Mutating a nanobody against a Dyadobacter general stress protein 17M-like domain

The starting design was a 122-residue nanobody (VHH), modelled with all three CDRs against a general stress protein 17M-like domain-containing protein from Dyadobacter. Every structure and binding outcome here was predicted by a computer model, and none was measured.

Target sequence: METSTPKKISTMTGVFATREDAENAYKTLIGLGYEAEEITLIMSEETCGKLYHHSGSDFYTDNLKHHRKKLQVTRISDALDVYGRFVAIPGLALVVVGKLNEGGLRAMSSSVMSDDYAEYFKRRIQDGEILIDFGLHTPKEQKLLLGLWEDYGGMPLVRRVTNAA

Starting nanobody: QVQLQESGGGSVQPGGSLTLSCAASGYTGILAAMGWFRQAPGKENEGVAAIYIGIDRITYADSVKGRFTISRDNAKDTVYLRMNSLKPEDTAIYYCASLFFDLETKEFYTYWGQGTQVTVSS

Backbone model:
Amino acid sequence: METSTPKKISTMTGVFATREDAENAYKTLIGLGYEAEEITLIMSEETCGKLYHHSGSDFYTDNLKHHRKKLQVTRISDALDVYGRFVAIPGLALVVVGKLNEGGLRAMSSSVMSDDYAEYFKRRIQDGEILIDFGLHTPKEQKLLLGLWEDYGGMPLVRRVTNAA
Amino acid sequence: QVQLQESGGGSVQPGGSLTLSCAASGYTGILAAMGWFRQAPGKENEGVAAIYIGIDRITYADSVKGRFTISRDNAKDTVYLRMNSLKPEDTAIYYCASLFFDLETKEFYTYWGQGTQVTVSS
């Protein structure tokens, strides 16, 4: 429990059954001005291989900070190339996309490692769905994003969580 | 039907100041962002400054940070670019741009103004 951190934030988490729906959801965030490093994606290693042609070995050495030249990141495939990371948890090999210190650890702890939601999110990810998580900047856009992500089939979940990252 | 009306361009000497304005009208949907791009002769379009309205984020090109200020009239769909300490390198056609999200098509569309010339020369 991150009780030593003084601030809770509102997050939105969705899981998307197809690459197209996940890309639409991601595009919406980019178009509204979110930066790629503050958006976290989680998918199984198998899904990443099938949809994006990446394997876990492409990410094994990403355990150090790397100062690559910034690329324009507007699609999930761009984000995978820049921010993709292999993560293993009991029973599940994952690819996590995004910066861990910007929101990745928060996304993991509130989804696949959540006391309340881990079974739900793990099952959807194992079935080939793509999880997207981000912190809401303002409440002004929450209704719009909820409606859009529902239309993309993402089953969006809004929660207040402790920001460990 | 979307219209962007720009004003404020002109000629100034180095070190001078100009303020550009841009008003958006005739749209439906969500105004996601407004900003300014510029194109100098023989060069590519360059983003200068932008406001992302829903998340209250402002961005600037590195070349103009500290000299240019973008602002928005909270009651209107109008943005301003205050350009101080102008240099000959700032000479360009400046284009207002707006990013709209269409609730029916669920797509983003960018609309551009006609452009206004800014010339900085002795």

Residues are numbered sequentially along each chain, not by an antibody scheme. The nanobody's CDR2 lay across two target loops. Its Tyr52 and Ile55 sat around target Gly33, its Asp56 paired with target Lys140, and its Arg57 paired with target Glu35. In CDR1, Ile30 rested on target Leu144. CDR3 covered the neighbouring helices, placing Phe101 on target Leu148 and Phe108 on target Thr28, Gly31 and Leu32. Its Lys106 and Glu107 formed salt bridges to target Asp151 and Lys27, respectively.

1. The first mutant was Leu99→Asp/Phe101→Lys, in CDR3, where the leucine had rested on target Gly31 and the phenylalanine on target Leu148. Predicted affinity was lower than for the starting design. The model could not place the mutant reliably, so its contacts were unknown. Putting charges against nonpolar surface probably carried a desolvation cost, though neither mutation was tested alone.

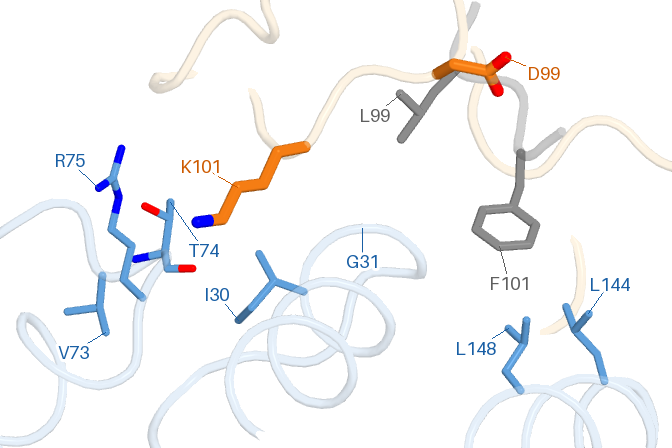
Leu99→Asp/Phe101→Lys overlaid on the earlier pose near target Gly31, Leu144 and Leu148, with old side chains gray, new ones orange and target residues blue. The close-ups each come from a single predicted structure, whose polar contacts are dashed; only those that persist from model to model count as bonds in the text.

2. Ile30→Val shortened the CDR1 side chain that lay against target Leu144. This was predicted to impair binding, and no dependable pose emerged. Valine keeps the branching of isoleucine but has one carbon fewer, so it may have fallen short of the target leucine.

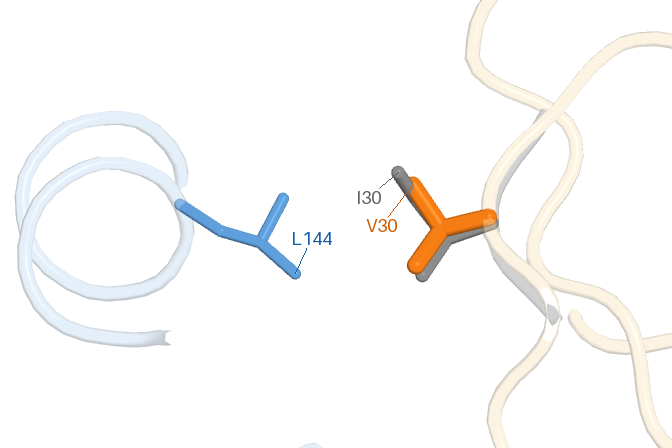
Ile30→Val superimposed on the earlier pose, beside target Leu144.

3. Leu99→Ile/Leu103→Asn changed two CDR3 leucines, the first in contact with target Gly31 and the second only grazing target Leu144. By the model, this mutant was less likely to bind, and its placement was uncertain. Branching nearer the backbone at 99 or polarity at 103 could each have unsettled the loop.

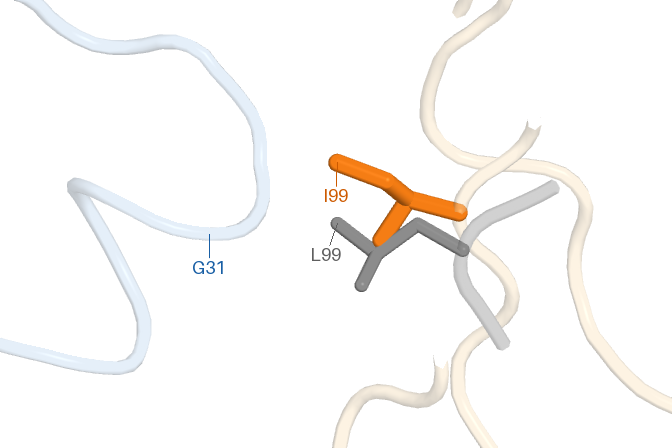
Leu99→Ile next to target Gly31.

4. Ala32→Val enlarged a CDR1 residue that had only brushed target Gly31 and Leu32. The mutant was predicted to bind more weakly, leaving the starting design as the running best. With no trustworthy pose, there were no contacts to explain why the extra bulk was unfavorable in this sequence.

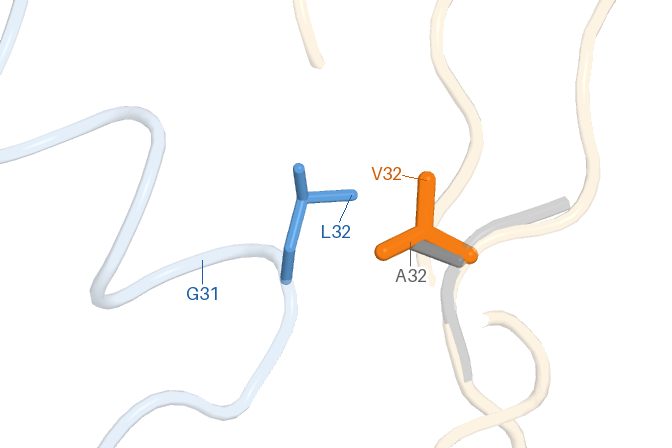
Ala32→Val laid onto the earlier pose, with target Gly31 and Leu32.

5. Ile55→Tyr/Arg57→Ser altered CDR2. The isoleucine had nestled against target Gly33, Tyr34 and His137, while the arginine had hydrogen-bonded to the backbone of target Gly33 and lain against Glu35 in a salt bridge. Predicted affinity fell, and the model settled on no clear arrangement. Serine lacks the reach and charge of arginine, and tyrosine may have crowded the target loops, so either could have been responsible.

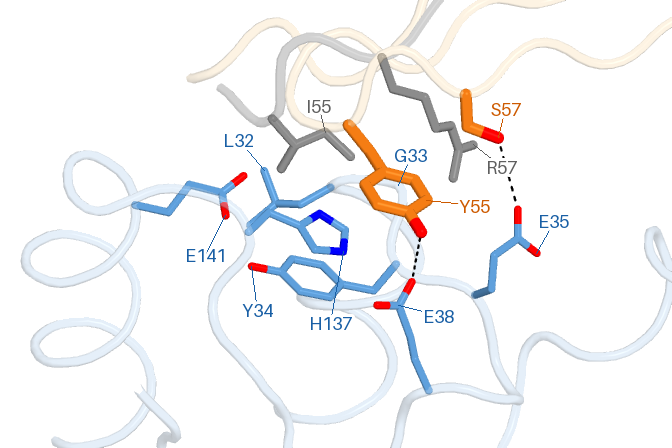
Ile55→Tyr/Arg57→Ser among target Gly33, Tyr34, Glu35 and His137.

6. Arg57→Asn changed only the arginine that had engaged target Gly33 and Glu35. The model rated binding less likely and gave no reliable complex. Asparagine can donate hydrogen bonds but is short and neutral, which suggested that length, positive charge or both mattered beside this glutamate.

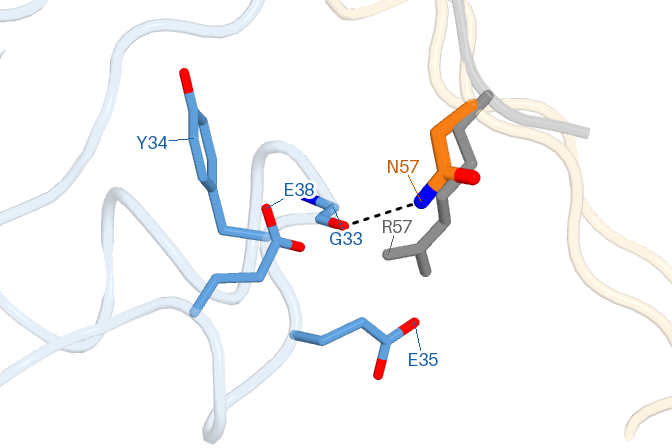
Arg57→Asn with target Gly33, Tyr34, Glu35 and Glu38.

7. Phe101→Leu/Glu107→Asp replaced the ring on target Leu148 and shortened the acid paired with target Lys27. Predicted affinity was higher, and this mutant became the running best, with both mutations carried forward. Leu101 now sat against target Leu144, and Asp107 kept the salt bridge. Leucine may have fitted the helix face more comfortably, and the shorter acid may have given up less flexibility on pairing, but their contributions could not be separated.

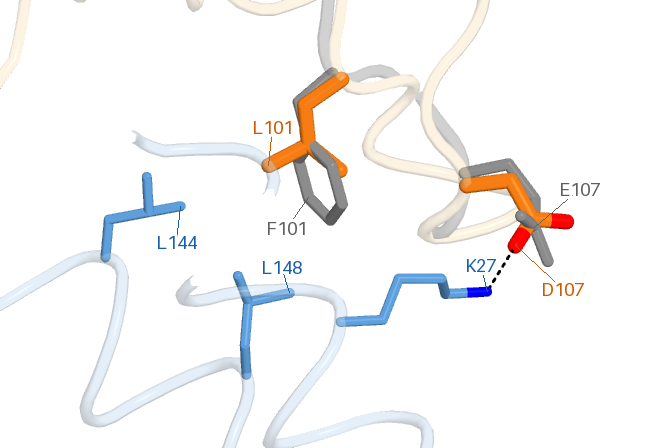
Phe101→Leu/Glu107→Asp facing target Lys27, Leu144 and Leu148.

8. Leu103→Phe put an aromatic ring where the CDR3 leucine had made glancing contact with target Leu144. The mutant was predicted to bind far more weakly than the running best, and could not be positioned with confidence. So faint a contact did not explain so large a drop. The leucine may instead have helped to shape CDR3.

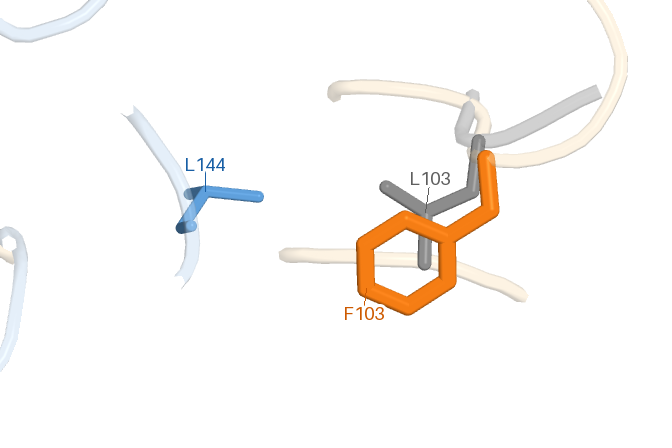
Leu103→Phe near target Leu144.

9. Ile30→Ser/Leu103→Trp changed two nanobody residues around target Leu144, which the isoleucine had pressed against and the leucine had skimmed. Predicted affinity was much lower, with no credible pose. Serine probably gave up a hydrophobic contact, while tryptophan may have been too bulky. Both readings agreed with the single mutants at these positions.

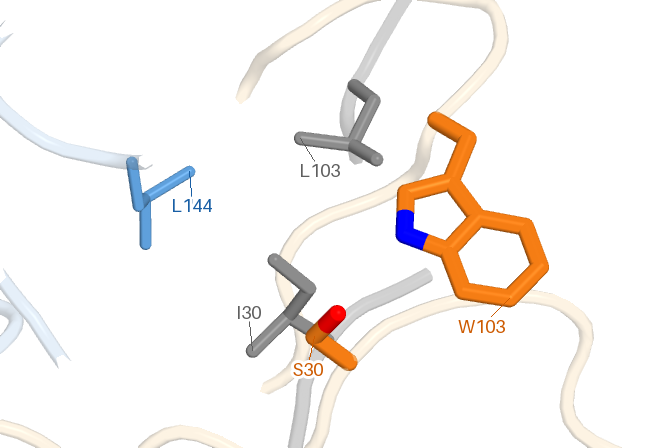
Ile30→Ser/Leu103→Trp overlaid on the earlier pose around target Leu144.

10. Ile55→Ala/Leu101→Pro affected the CDR2 contact with target Gly33, Tyr34 and His137 and the CDR3 contact with target Leu144. The pair was predicted to impair binding severely, and the bound geometry was unresolved. Alanine would leave much of the isoleucine's space empty, and proline restricts the backbone and removes its amide hydrogen. Either could have caused the loss.

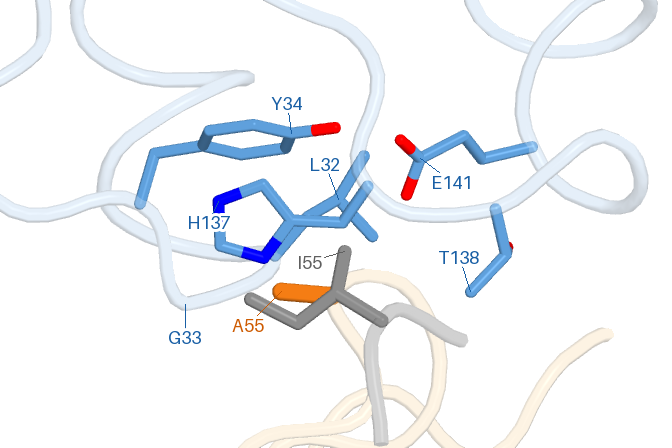
Ile55→Ala superimposed on the earlier pose, with target Gly33, Tyr34 and His137.

11. Leu101→Ile swapped the residue lying on target Leu144 for its isomer. By the model, binding became far less likely, and no convincing pose was found. Size and hydrophobicity hardly changed, so shape was the probable cause. Isoleucine branches right beside the backbone, which could have altered the loop or the approach to the target helix.

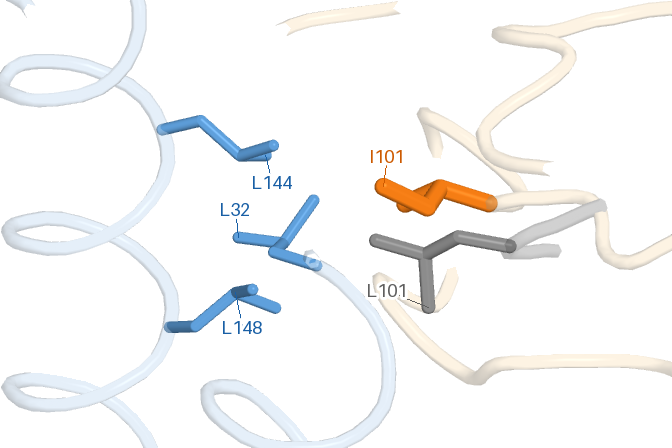
Leu101→Ile beside target Leu32, Leu144 and Leu148.

12. Tyr52→Gln/Lys106→His replaced a CDR2 ring that covered target Leu32 and Gly33, and a CDR3 lysine that lay along target Leu148 and paired with Asp151. Predicted affinity dropped sharply, and the new contacts could not be assigned. Glutamine offers no broad aromatic face, and histidine is shorter than lysine and mostly uncharged at neutral pH, so both sites may have suffered.

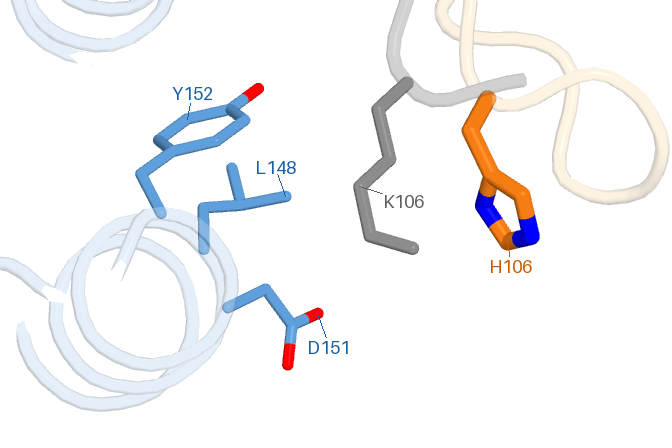
Lys106→His laid onto the earlier pose, near target Leu148, Asp151 and Tyr152.

13. Ala32→Gly removed the nanobody methyl group that lightly touched target Gly31 and Leu32. Much weaker binding was predicted, without a dependable pose, and mutant 7 remained the running best. Glycine may have left a gap or made CDR1 too flexible.

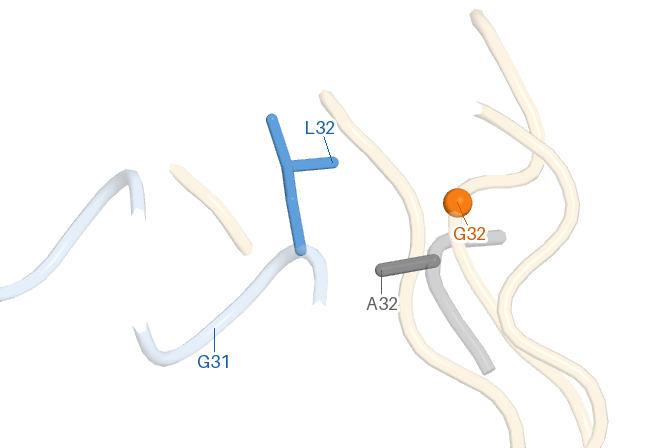
Ala32→Gly opposite target Gly31 and Leu32.

14. Ala32→Val/Arg57→Lys changed the alanine at the edge of target Gly31 and Leu32, together with the arginine that held target Gly33 and Glu35. This mutant was predicted to bind more tightly, and both mutations passed into the running best. Val32 packed against target Leu32, while Lys57 kept the backbone hydrogen bond and the salt bridge. Elsewhere, nanobody Ile53 gained a backbone hydrogen bond to target Lys140, Asp56 met target Thr138, Lys106 reached target Tyr152, and Leu99 left target Gly31. These scattered changes suggested that the interface had reseated slightly. Valine alone had lowered predicted affinity in mutant 4, so its effect may have depended on Lys57 or the CDR3 mutations, or the lysine may have supplied the gain.

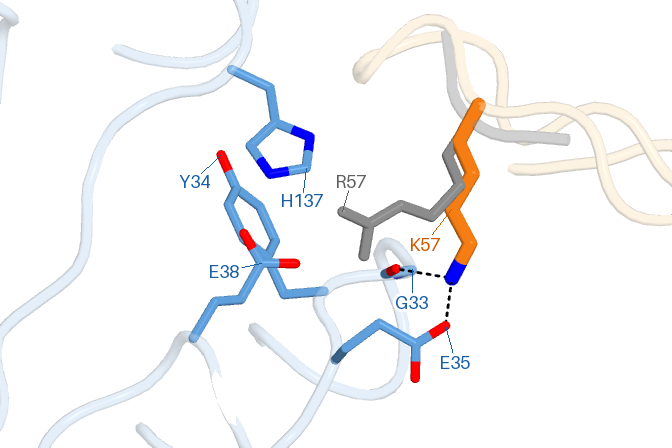
Arg57→Lys with target Gly33, Tyr34, Glu35 and His137.

15. Gly54→Val added a side chain to a CDR2 residue whose backbone had hydrogen-bonded to target Thr138. The mutation was predicted to improve binding and was kept in the running best. In place of that hydrogen bond, Val54 lay against target Leu32 and Glu141, and the neighbouring Ile55 also reached target Leu32. The valine probably filled vacant space and buried more of this leucine, outweighing the lost polar contact.

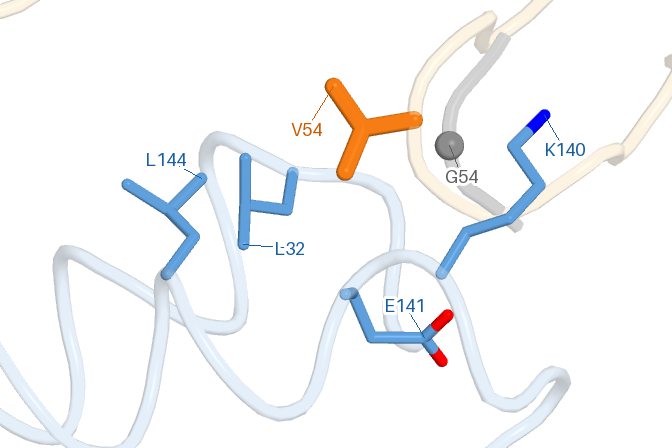
Gly54→Val among target Leu32, Lys140, Glu141 and Leu144.

16. Tyr52→Trp enlarged the CDR2 ring over target Leu32 and Gly33. Predicted affinity was essentially unchanged, so the running best kept its tyrosine. Tryptophan touched the same target residues, suggesting that either aromatic face covered this spot adequately.

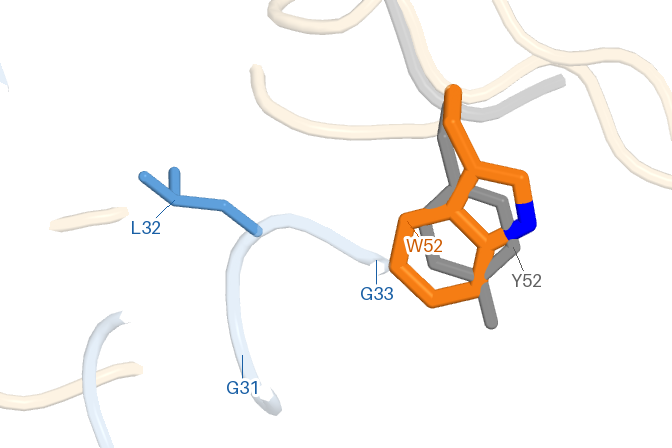
Tyr52→Trp over target Gly31, Leu32 and Gly33.

The best design overall was mutant 15, which carried Ala32→Val/Gly54→Val/Arg57→Lys/Phe101→Leu/Glu107→Asp. Its predicted affinity was far higher than that of the starting design, and its interface was modelled with confidence.

Final nanobody: QVQLQESGGGSVQPGGSLTLSCAASGYTGILVAMGWFRQAPGKENEGVAAIYIVIDKITYADSVKGRFTISRDNAKDTVYLRMNSLKPEDTAIYYCASLFLDLETKDFYTYWGQGTQVTVSS

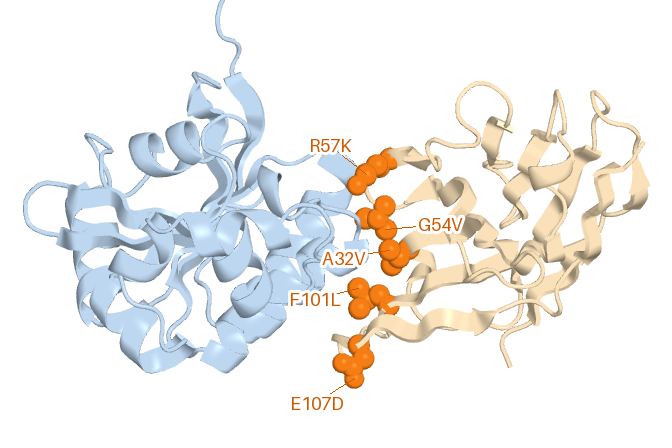
The whole final complex, with the target pale blue, the nanobody pale orange and the side chains that differ from the start as orange spheres.

For this target, the predictions favored closely fitted hydrophobic cover over two target leucines, Leu32 and Leu144. Around the first, the nanobody placed valines at 32 and 54, isoleucine at 55, phenylalanine at 108 and an aromatic ring at 52, where tyrosine and tryptophan served about equally. Val54 was the only gain traced to a single mutation, and Phe108 was never varied. On target Leu144, the model preferred isoleucine at nanobody position 30 and leucine at 101.

Around that patch, the favored design carried complementary charges. A long, positive side chain at 57 reached both target Glu35 and the Gly33 backbone, and an acid at 107 met target Lys27. Nanobody Asp56 paired with target Lys140 and nanobody Lys106 with target Asp151, although neither was tested on its own.

The predictions argued against a shorter side chain at nanobody position 30, glycine at 32, a short neutral residue at 57, isoleucine at 101 and aromatic bulk at 103. They also favored valine at 32 only in the company of other mutations, so it should not be assumed to help in another background.